Student: The target is the acyl carrier protein from Actinomadura.

Target sequence: MNTDIDLMVAQIVEEVAGAPRDEVTPEKHLMQDLDVDSLGVVEIGAAIFDRFDVEIDDDELKDIRTVGDVTELIRRRVTARAATS

Starting minibinder: SRREIIELIDFVLGDVKISDRVYKYAVLFSYLLSRYVGLERIEEILREIKELLRDYGGEASDEEQLVFVKEFLREKAEEIREEIEEEERRRR

Modelled complex:
Amino acid sequence: MNTDIDLMVAQIVEEVAGAPRDEVTPEKHLMQDLDVDSLGVVEIGAAIFDRFDVEIDDDELKDIRTVGDVTELIRRRVTARAATS
Amino acid sequence: SRREIIELIDFVLGDVKISDRVYKYAVLFSYLLSRYVGLERIEEILREIKELLRDYGGEASDEEQLVFVKEFLREKAEEIREEIEEEERRRR
């Protein structure tokens, strides 16, 4: 579970910013370390919906700074969905 | 506002047959993009998506439609980034 989410997020960041996916680790800052700009964060948000069926709100998007923030958000939303199904 | 984005998308894309997934993707992307551009620019982008889907959507599967929309929106994000950078350079 965690490994699959981590891999899929790394693929998304690679597609958006061109960073090699083995450089996309949880402590990396999307904008400062991986060259994801503000529009890149928008692209990542939309891609997360595409891959995980998770709709990120504007407030949640503002709180995302690192790769770890992204994977944690996805994990929480996927876990909450499973608990209610 | 998100309501304004939804109303705009319904107005522009309401007569095009698109999947719920493509619709929701367009809503989310446009809503998030509205942090950086005005509704007039978003309307322009949506009208281009409409023409894209009219030209290719009738022959495309739901998954192919989503690919076309994602690729188009990615190109527009690149254009918008360049516009912001050029504007900032001009002001200096």
């Amino acid at each position: 579970m965690n490994t699959d989410i981590d891999l899929m997020v790394a693929q998304i960041v690679e597609e958006v910013a061109g960073a090699p996916r083995d450089e996309v680790t949880p402590e990396k800052h999307l904008m400062q370390d991986l060259d994801v700009d503000s529009l890149g964060v928008v692209e990542i948000g939309a891609a997360i919906f595409d891959r995980f069926d998770v709709e990120i709100d504007d407030d949640e998007l503002k709180d995302i700074r690192t790769v770890g923030d992204v994977t944690e958000l996805i994990r929480r939303r996927v876990t909450a969905r499973a608990a209610t199904s | 506002s998100r309501r304004e984005i939804i109303e705009l998308i319904d107005f522009v894309l309401g007569d095009v047959k698109i999947s719920d997934r493509v619709y929701k993707y367009a809503v989310l992307f446009s809503y998030l993009l509205s942090r950086y551009v005005g509704l007039e620019r978003i309307e322009e982008i949506l009208r281009e998506i409409k023409e894209l889907l009219r030209d290719y959507g009738g022959e495309a599967s739901d998954e192919e439609q989503l690919v076309f929309v994602k690729e188009f929106l990615r190109e527009k994000a690149e254009e918008i980034r360049e516009e912001i950078e050029e504007e900032e350079r001009r002001r200096r």

Tutor: Every structure and every verdict on binding here comes from prediction, not measurement.

Student: Binder L32 rests against target V42 and L61. What does the mutation L32I do?

Tutor: The design is inferior by the score, so the start remains the current lead. No reliable pose emerges, leaving the new contacts unknown. Isoleucine branches closer to the backbone than leucine, which may fit this helical site poorly.

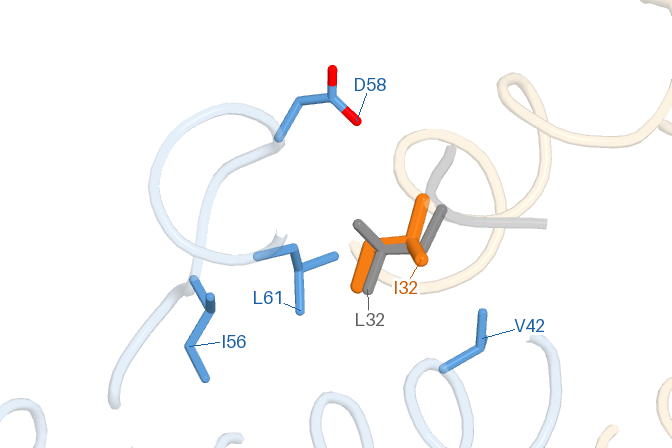
L32I, with the old side chain gray, the new one orange, and target V42, I56, D58 and L61 blue. Throughout, dashed lines are the polar contacts of just the one model drawn; the description keeps to bonds found in a majority of the models.

Student: Binder R21 forms a salt bridge with target D50 and hydrogen-bonds to its backbone. How about R21W?

Tutor: The score is about level, so R21 stays. Tryptophan lies against target F49, D50 and D53, and that packing may offset the lost polar bonds.

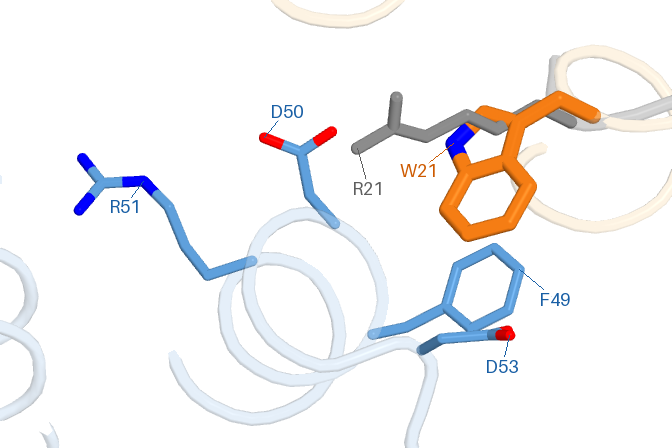
R21W beside target F49, D50, R51 and D53.

Student: Binder K24 leans on target F49. What happens with K24R?

Tutor: This design is superior by the score and becomes the current lead. Arginine keeps that contact and adds salt bridges to target D53 and E55, probably because its longer, broader charged end reaches both acids. Elsewhere, binder I84 and E88 pick up target L39 and S38, while binder Y36 loses L39.

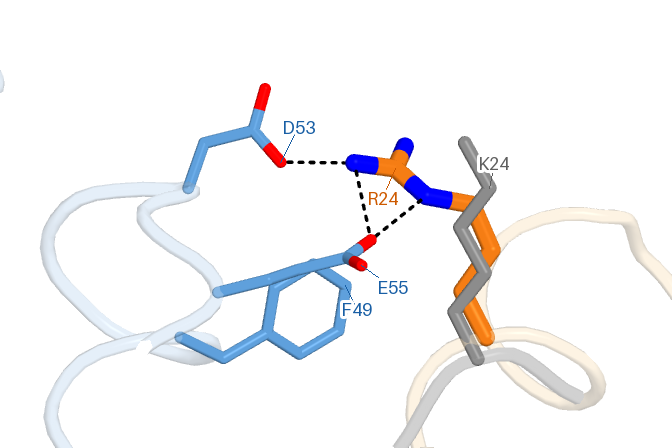
K24R with target F49, D53 and E55.

Student: Binder Y36 touches target S38 and V42, while binder A77 only grazes target L39 and E43. What about Y36I with A77I?

Tutor: Superior by the score, so both join the current lead. Binder I36 meets target S38 and L39, and binder I77 meets target L39 and E43. Enclosing that leucine between hydrophobic side chains plausibly helps, though neither mutation can be credited alone.

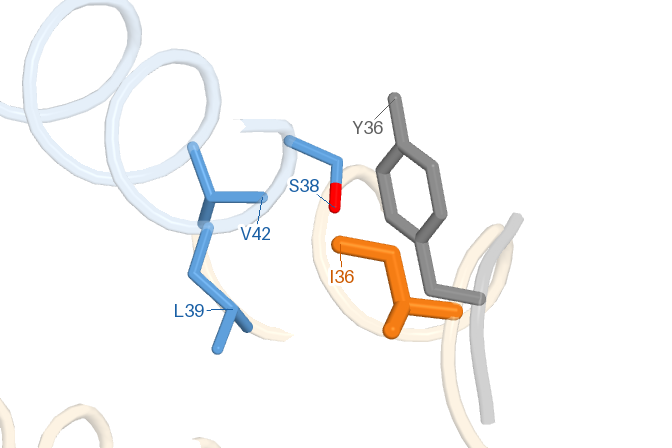
Y36I near target S38, L39 and V42.

Student: Binder L66 hardly reaches target D50. Does L66F change anything?

Tutor: It ties by the score and is left out. The ring does rest on target D50, but a nonpolar group probably gains little against an acid.

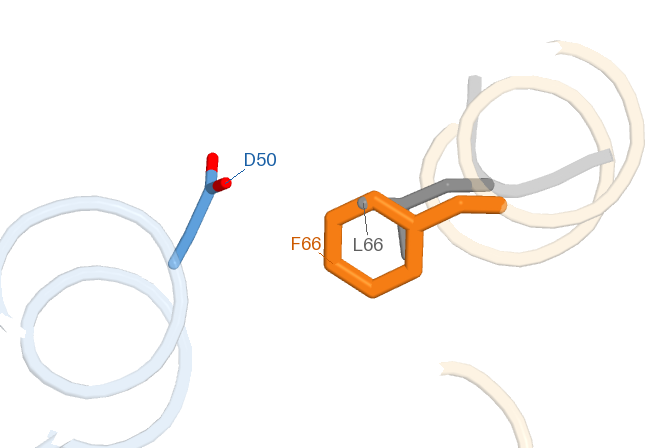
L66F next to target D50.

Student: Binder Y31 just brushes target D58. And Y31I?

Tutor: The score hardly moves, and tyrosine stays. Isoleucine brushes the same residue, apparently trading one marginal contact for another.

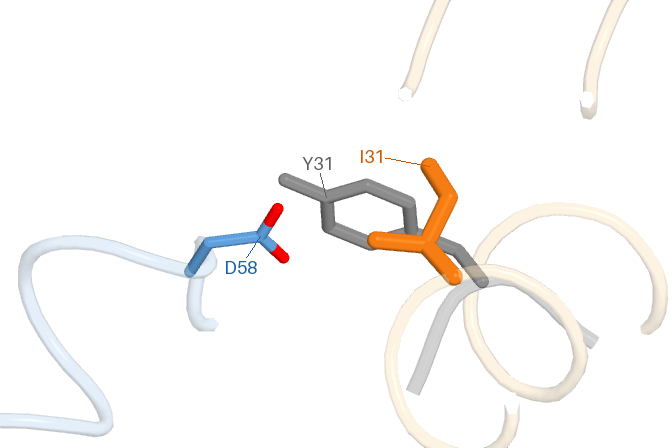
Y31I alongside target D58.

Student: What of Y31D with R74W? Binder Y31 skims target D58, and binder R74 skims target E15 and E43.

Tutor: That design is far inferior by the score and is dropped. Binder D31 hydrogen-bonds to the backbone of target D58, W74 lies on target E43, and binder F29 loses target V42 and A46. Adding an acid and removing a base probably suits this acidic surface badly, but the two effects cannot be separated.

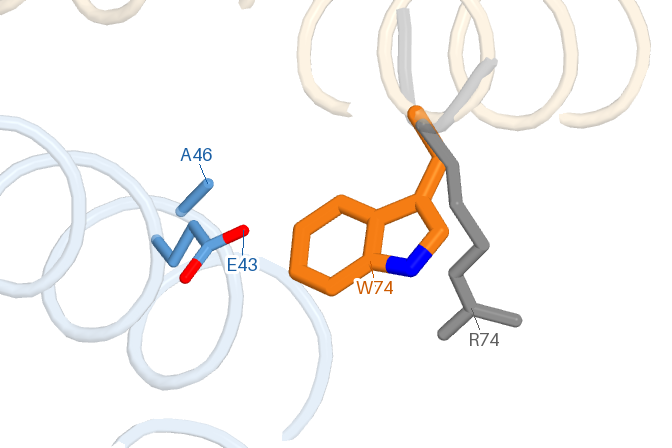
R74W near target E43 and A46, with the old binder overlaid on the new pose.

Student: Binder I36 sits against target S38 and L39. How does I36V fare?

Tutor: About equal by the score, so isoleucine remains. Valine keeps both contacts, suggesting that a smaller branched side chain suffices here.

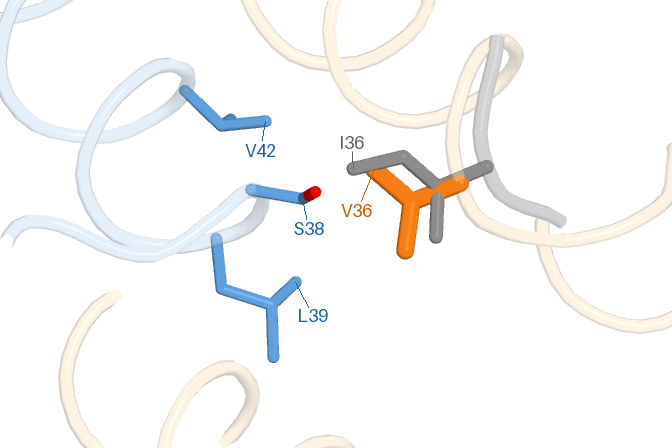
I36V with target S38, L39 and V42.

Student: Binder Y25 covers target A46 and F49. What follows from Y25I?

Tutor: By the score it is inferior, and tyrosine is kept. Isoleucine holds target F49 but misses A46, which binder F29 also loses. The broad ring seems better able to span this hydrophobic patch.

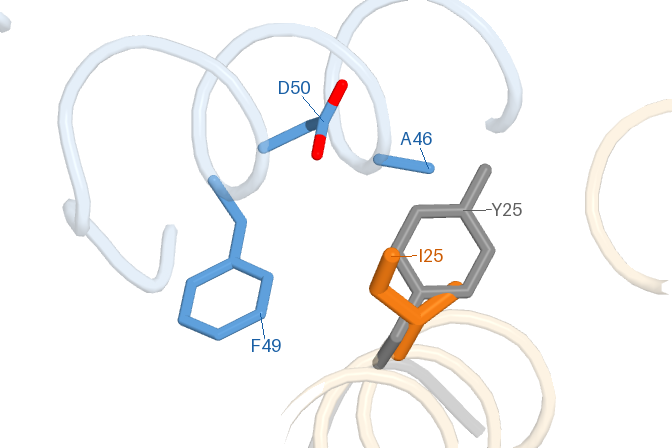
Y25I beside target A46, F49 and D50.

Student: Binder F29 contacts target V42 and A46. What about F29V?

Tutor: The score is essentially unchanged, as is the current lead. Valine scarcely reaches either residue, but binder L33 now meets target V42, which may compensate.

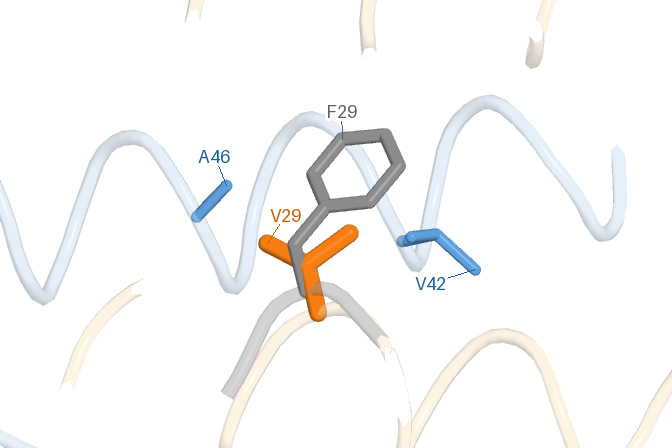
F29V facing target V42 and A46.

Student: Binder L32 now touches target V42 and G45, while binder R35 pairs with target D58 and rests on L61. What do L32N and R35L do together?

Tutor: They make a design that is inferior by the score, and neither is kept. Binder N32 contacts target V42 and L61, while L35 touches target D58 without a salt bridge. A polar amide on a hydrophobic patch and a hydrocarbon beside an acid both look mismatched, and either could be responsible.

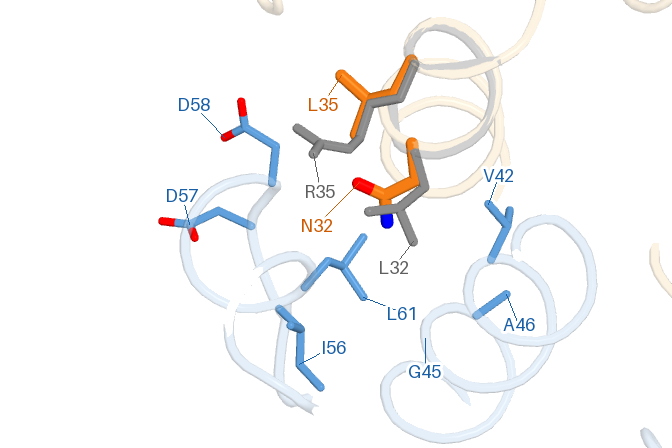
L32N and R35L among target V42, G45, D58 and L61.

Student: Binder R81 makes a salt bridge to target D37 and lies along L39. How does R81Y compare?

Tutor: It is inferior by the score, so arginine stays. Tyrosine touches both residues and hydrogen-bonds to target D37, but a neutral hydrogen bond seems a poor substitute for the charge pair.

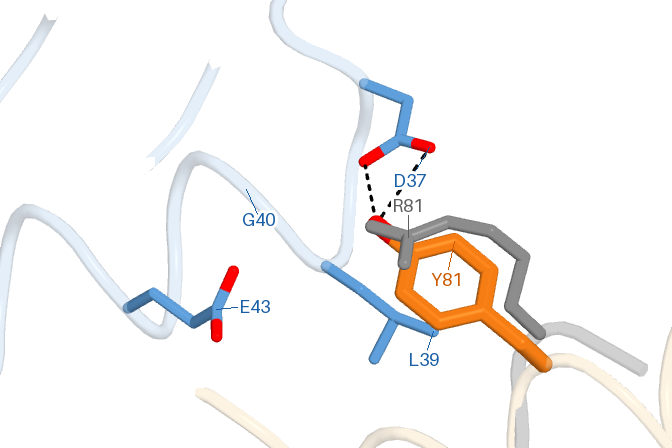
R81Y near target D37, L39, G40 and E43.

Student: Suppose L32N comes with R81K. Beforehand, binder L32 meets target V42 and G45, and binder R81 meets target D37 and L39.

Tutor: The pair is far inferior by the score and is discarded. Asparagine keeps target V42, loses G45 and hydrogen-bonds to the backbone of I56. Lysine preserves the salt bridge and packing. Suspicion therefore falls on losing leucine, though neither mutation is tested alone.

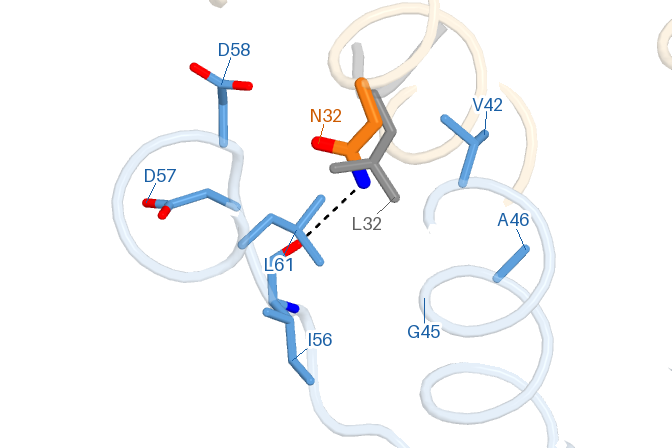
L32N amid target V42, G45, I56 and L61.

Student: Binder Y31 still has only a glancing contact with target D58. What does Y31R give?

Tutor: A design superior by the score, which becomes the current lead. Arginine forms a salt bridge with target D58 and hydrogen-bonds to the backbone of I56. Its reach and charge apparently outweigh two lost salt bridges, from binder R2 to target E55 and from binder R35 to target D58.

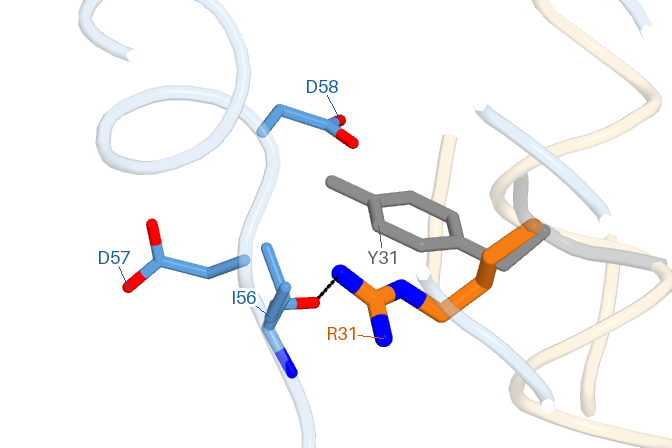
Y31R with target I56, D57 and D58.

Student: Binder I6, in the first helix, has no lasting contact with the target. And I6L?

Tutor: Level by the score, and not adopted. Leucine makes no steady contact either, so the position seems to contribute little to the interface.

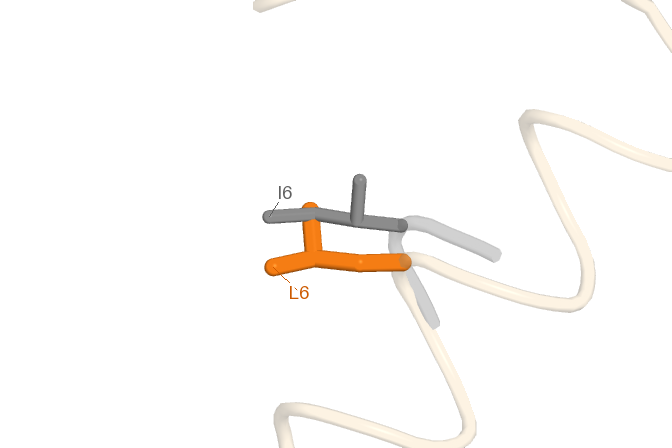
I6L, with no target residue close enough to draw.

Student: Binder R81 now pairs with both target D37 and E43, besides touching L39. What happens with R81S?

Tutor: The result is inferior by the score, and the current lead stands. Serine loses both salt bridges and only grazes target L39. As with tyrosine, the missing positive charge is a likely cause.

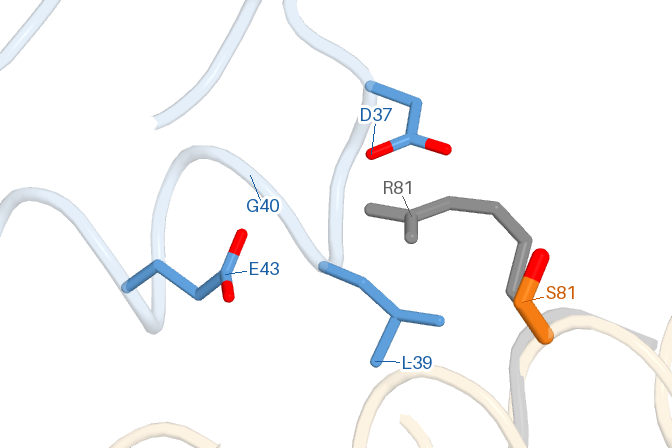
R81S beside target D37, L39, G40 and E43.

Student: Binder I84 is barely within reach of target L39. How about I84M?

Tutor: The two are comparable by the score, so isoleucine stays. Methionine settles against target L39, but that leucine may already be covered well enough.

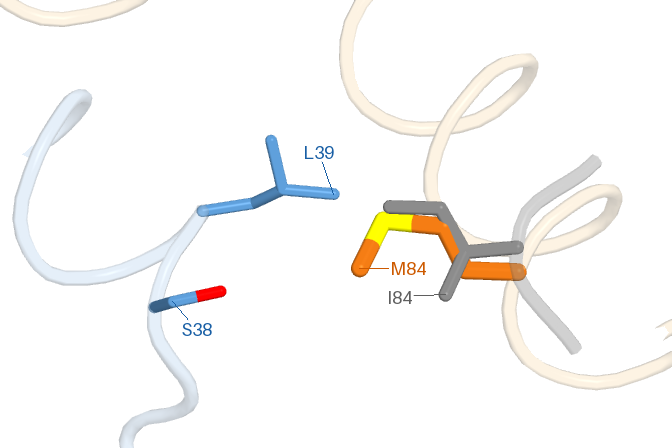
I84M near target S38 and L39.

Student: Which design is best overall?

Tutor: The one carrying K24R, Y31R, Y36I and A77I. It is far superior to the start by the score, and its interface is predicted with confidence.

Final sequence: SRREIIELIDFVLGDVKISDRVYRYAVLFSRLLSRIVGLERIEEILREIKELLRDYGGEASDEEQLVFVKEFLREKIEEIREEIEEEERRRR

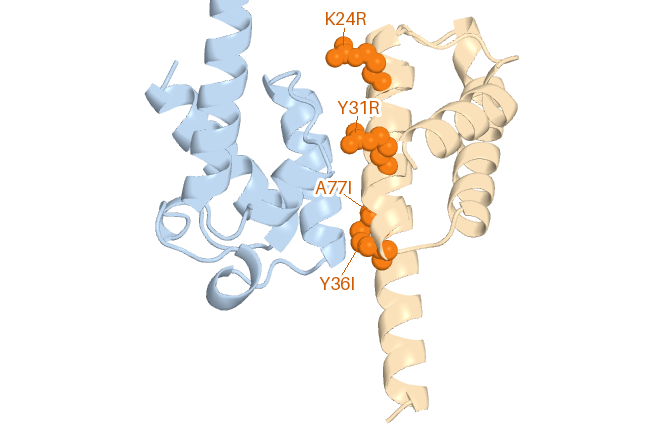
The final complex, with the target pale blue, the binder pale orange, and side chains that differ from the start as orange spheres.

Student: What does this target want from a binder?

Tutor: The predictions favor a hydrophobic center bordered by positive charge, presented by the binder's second and fourth helices. Binder Y25 and L28 cover target F49, with the ring at 25 also reaching A46. Binder L32 fits against target V42 and G45, while binder I36, I77 and I80 surround target L39. Valine is tolerated at binder positions 29 and 36.

Around that center, they favor arginine at binder 24 for target D53 and E55, at 31 for target D58, and at 81 for target D37 and E43. Binder K70 also pairs with target D50, though it is never varied.

They argue against replacing binder L32, trading the ring at 25 for isoleucine, or removing the charge at 81. With less certainty, they also disfavor making the binding face more negative. Extra nonpolar contact at binder 66 or 84 brings no predicted gain.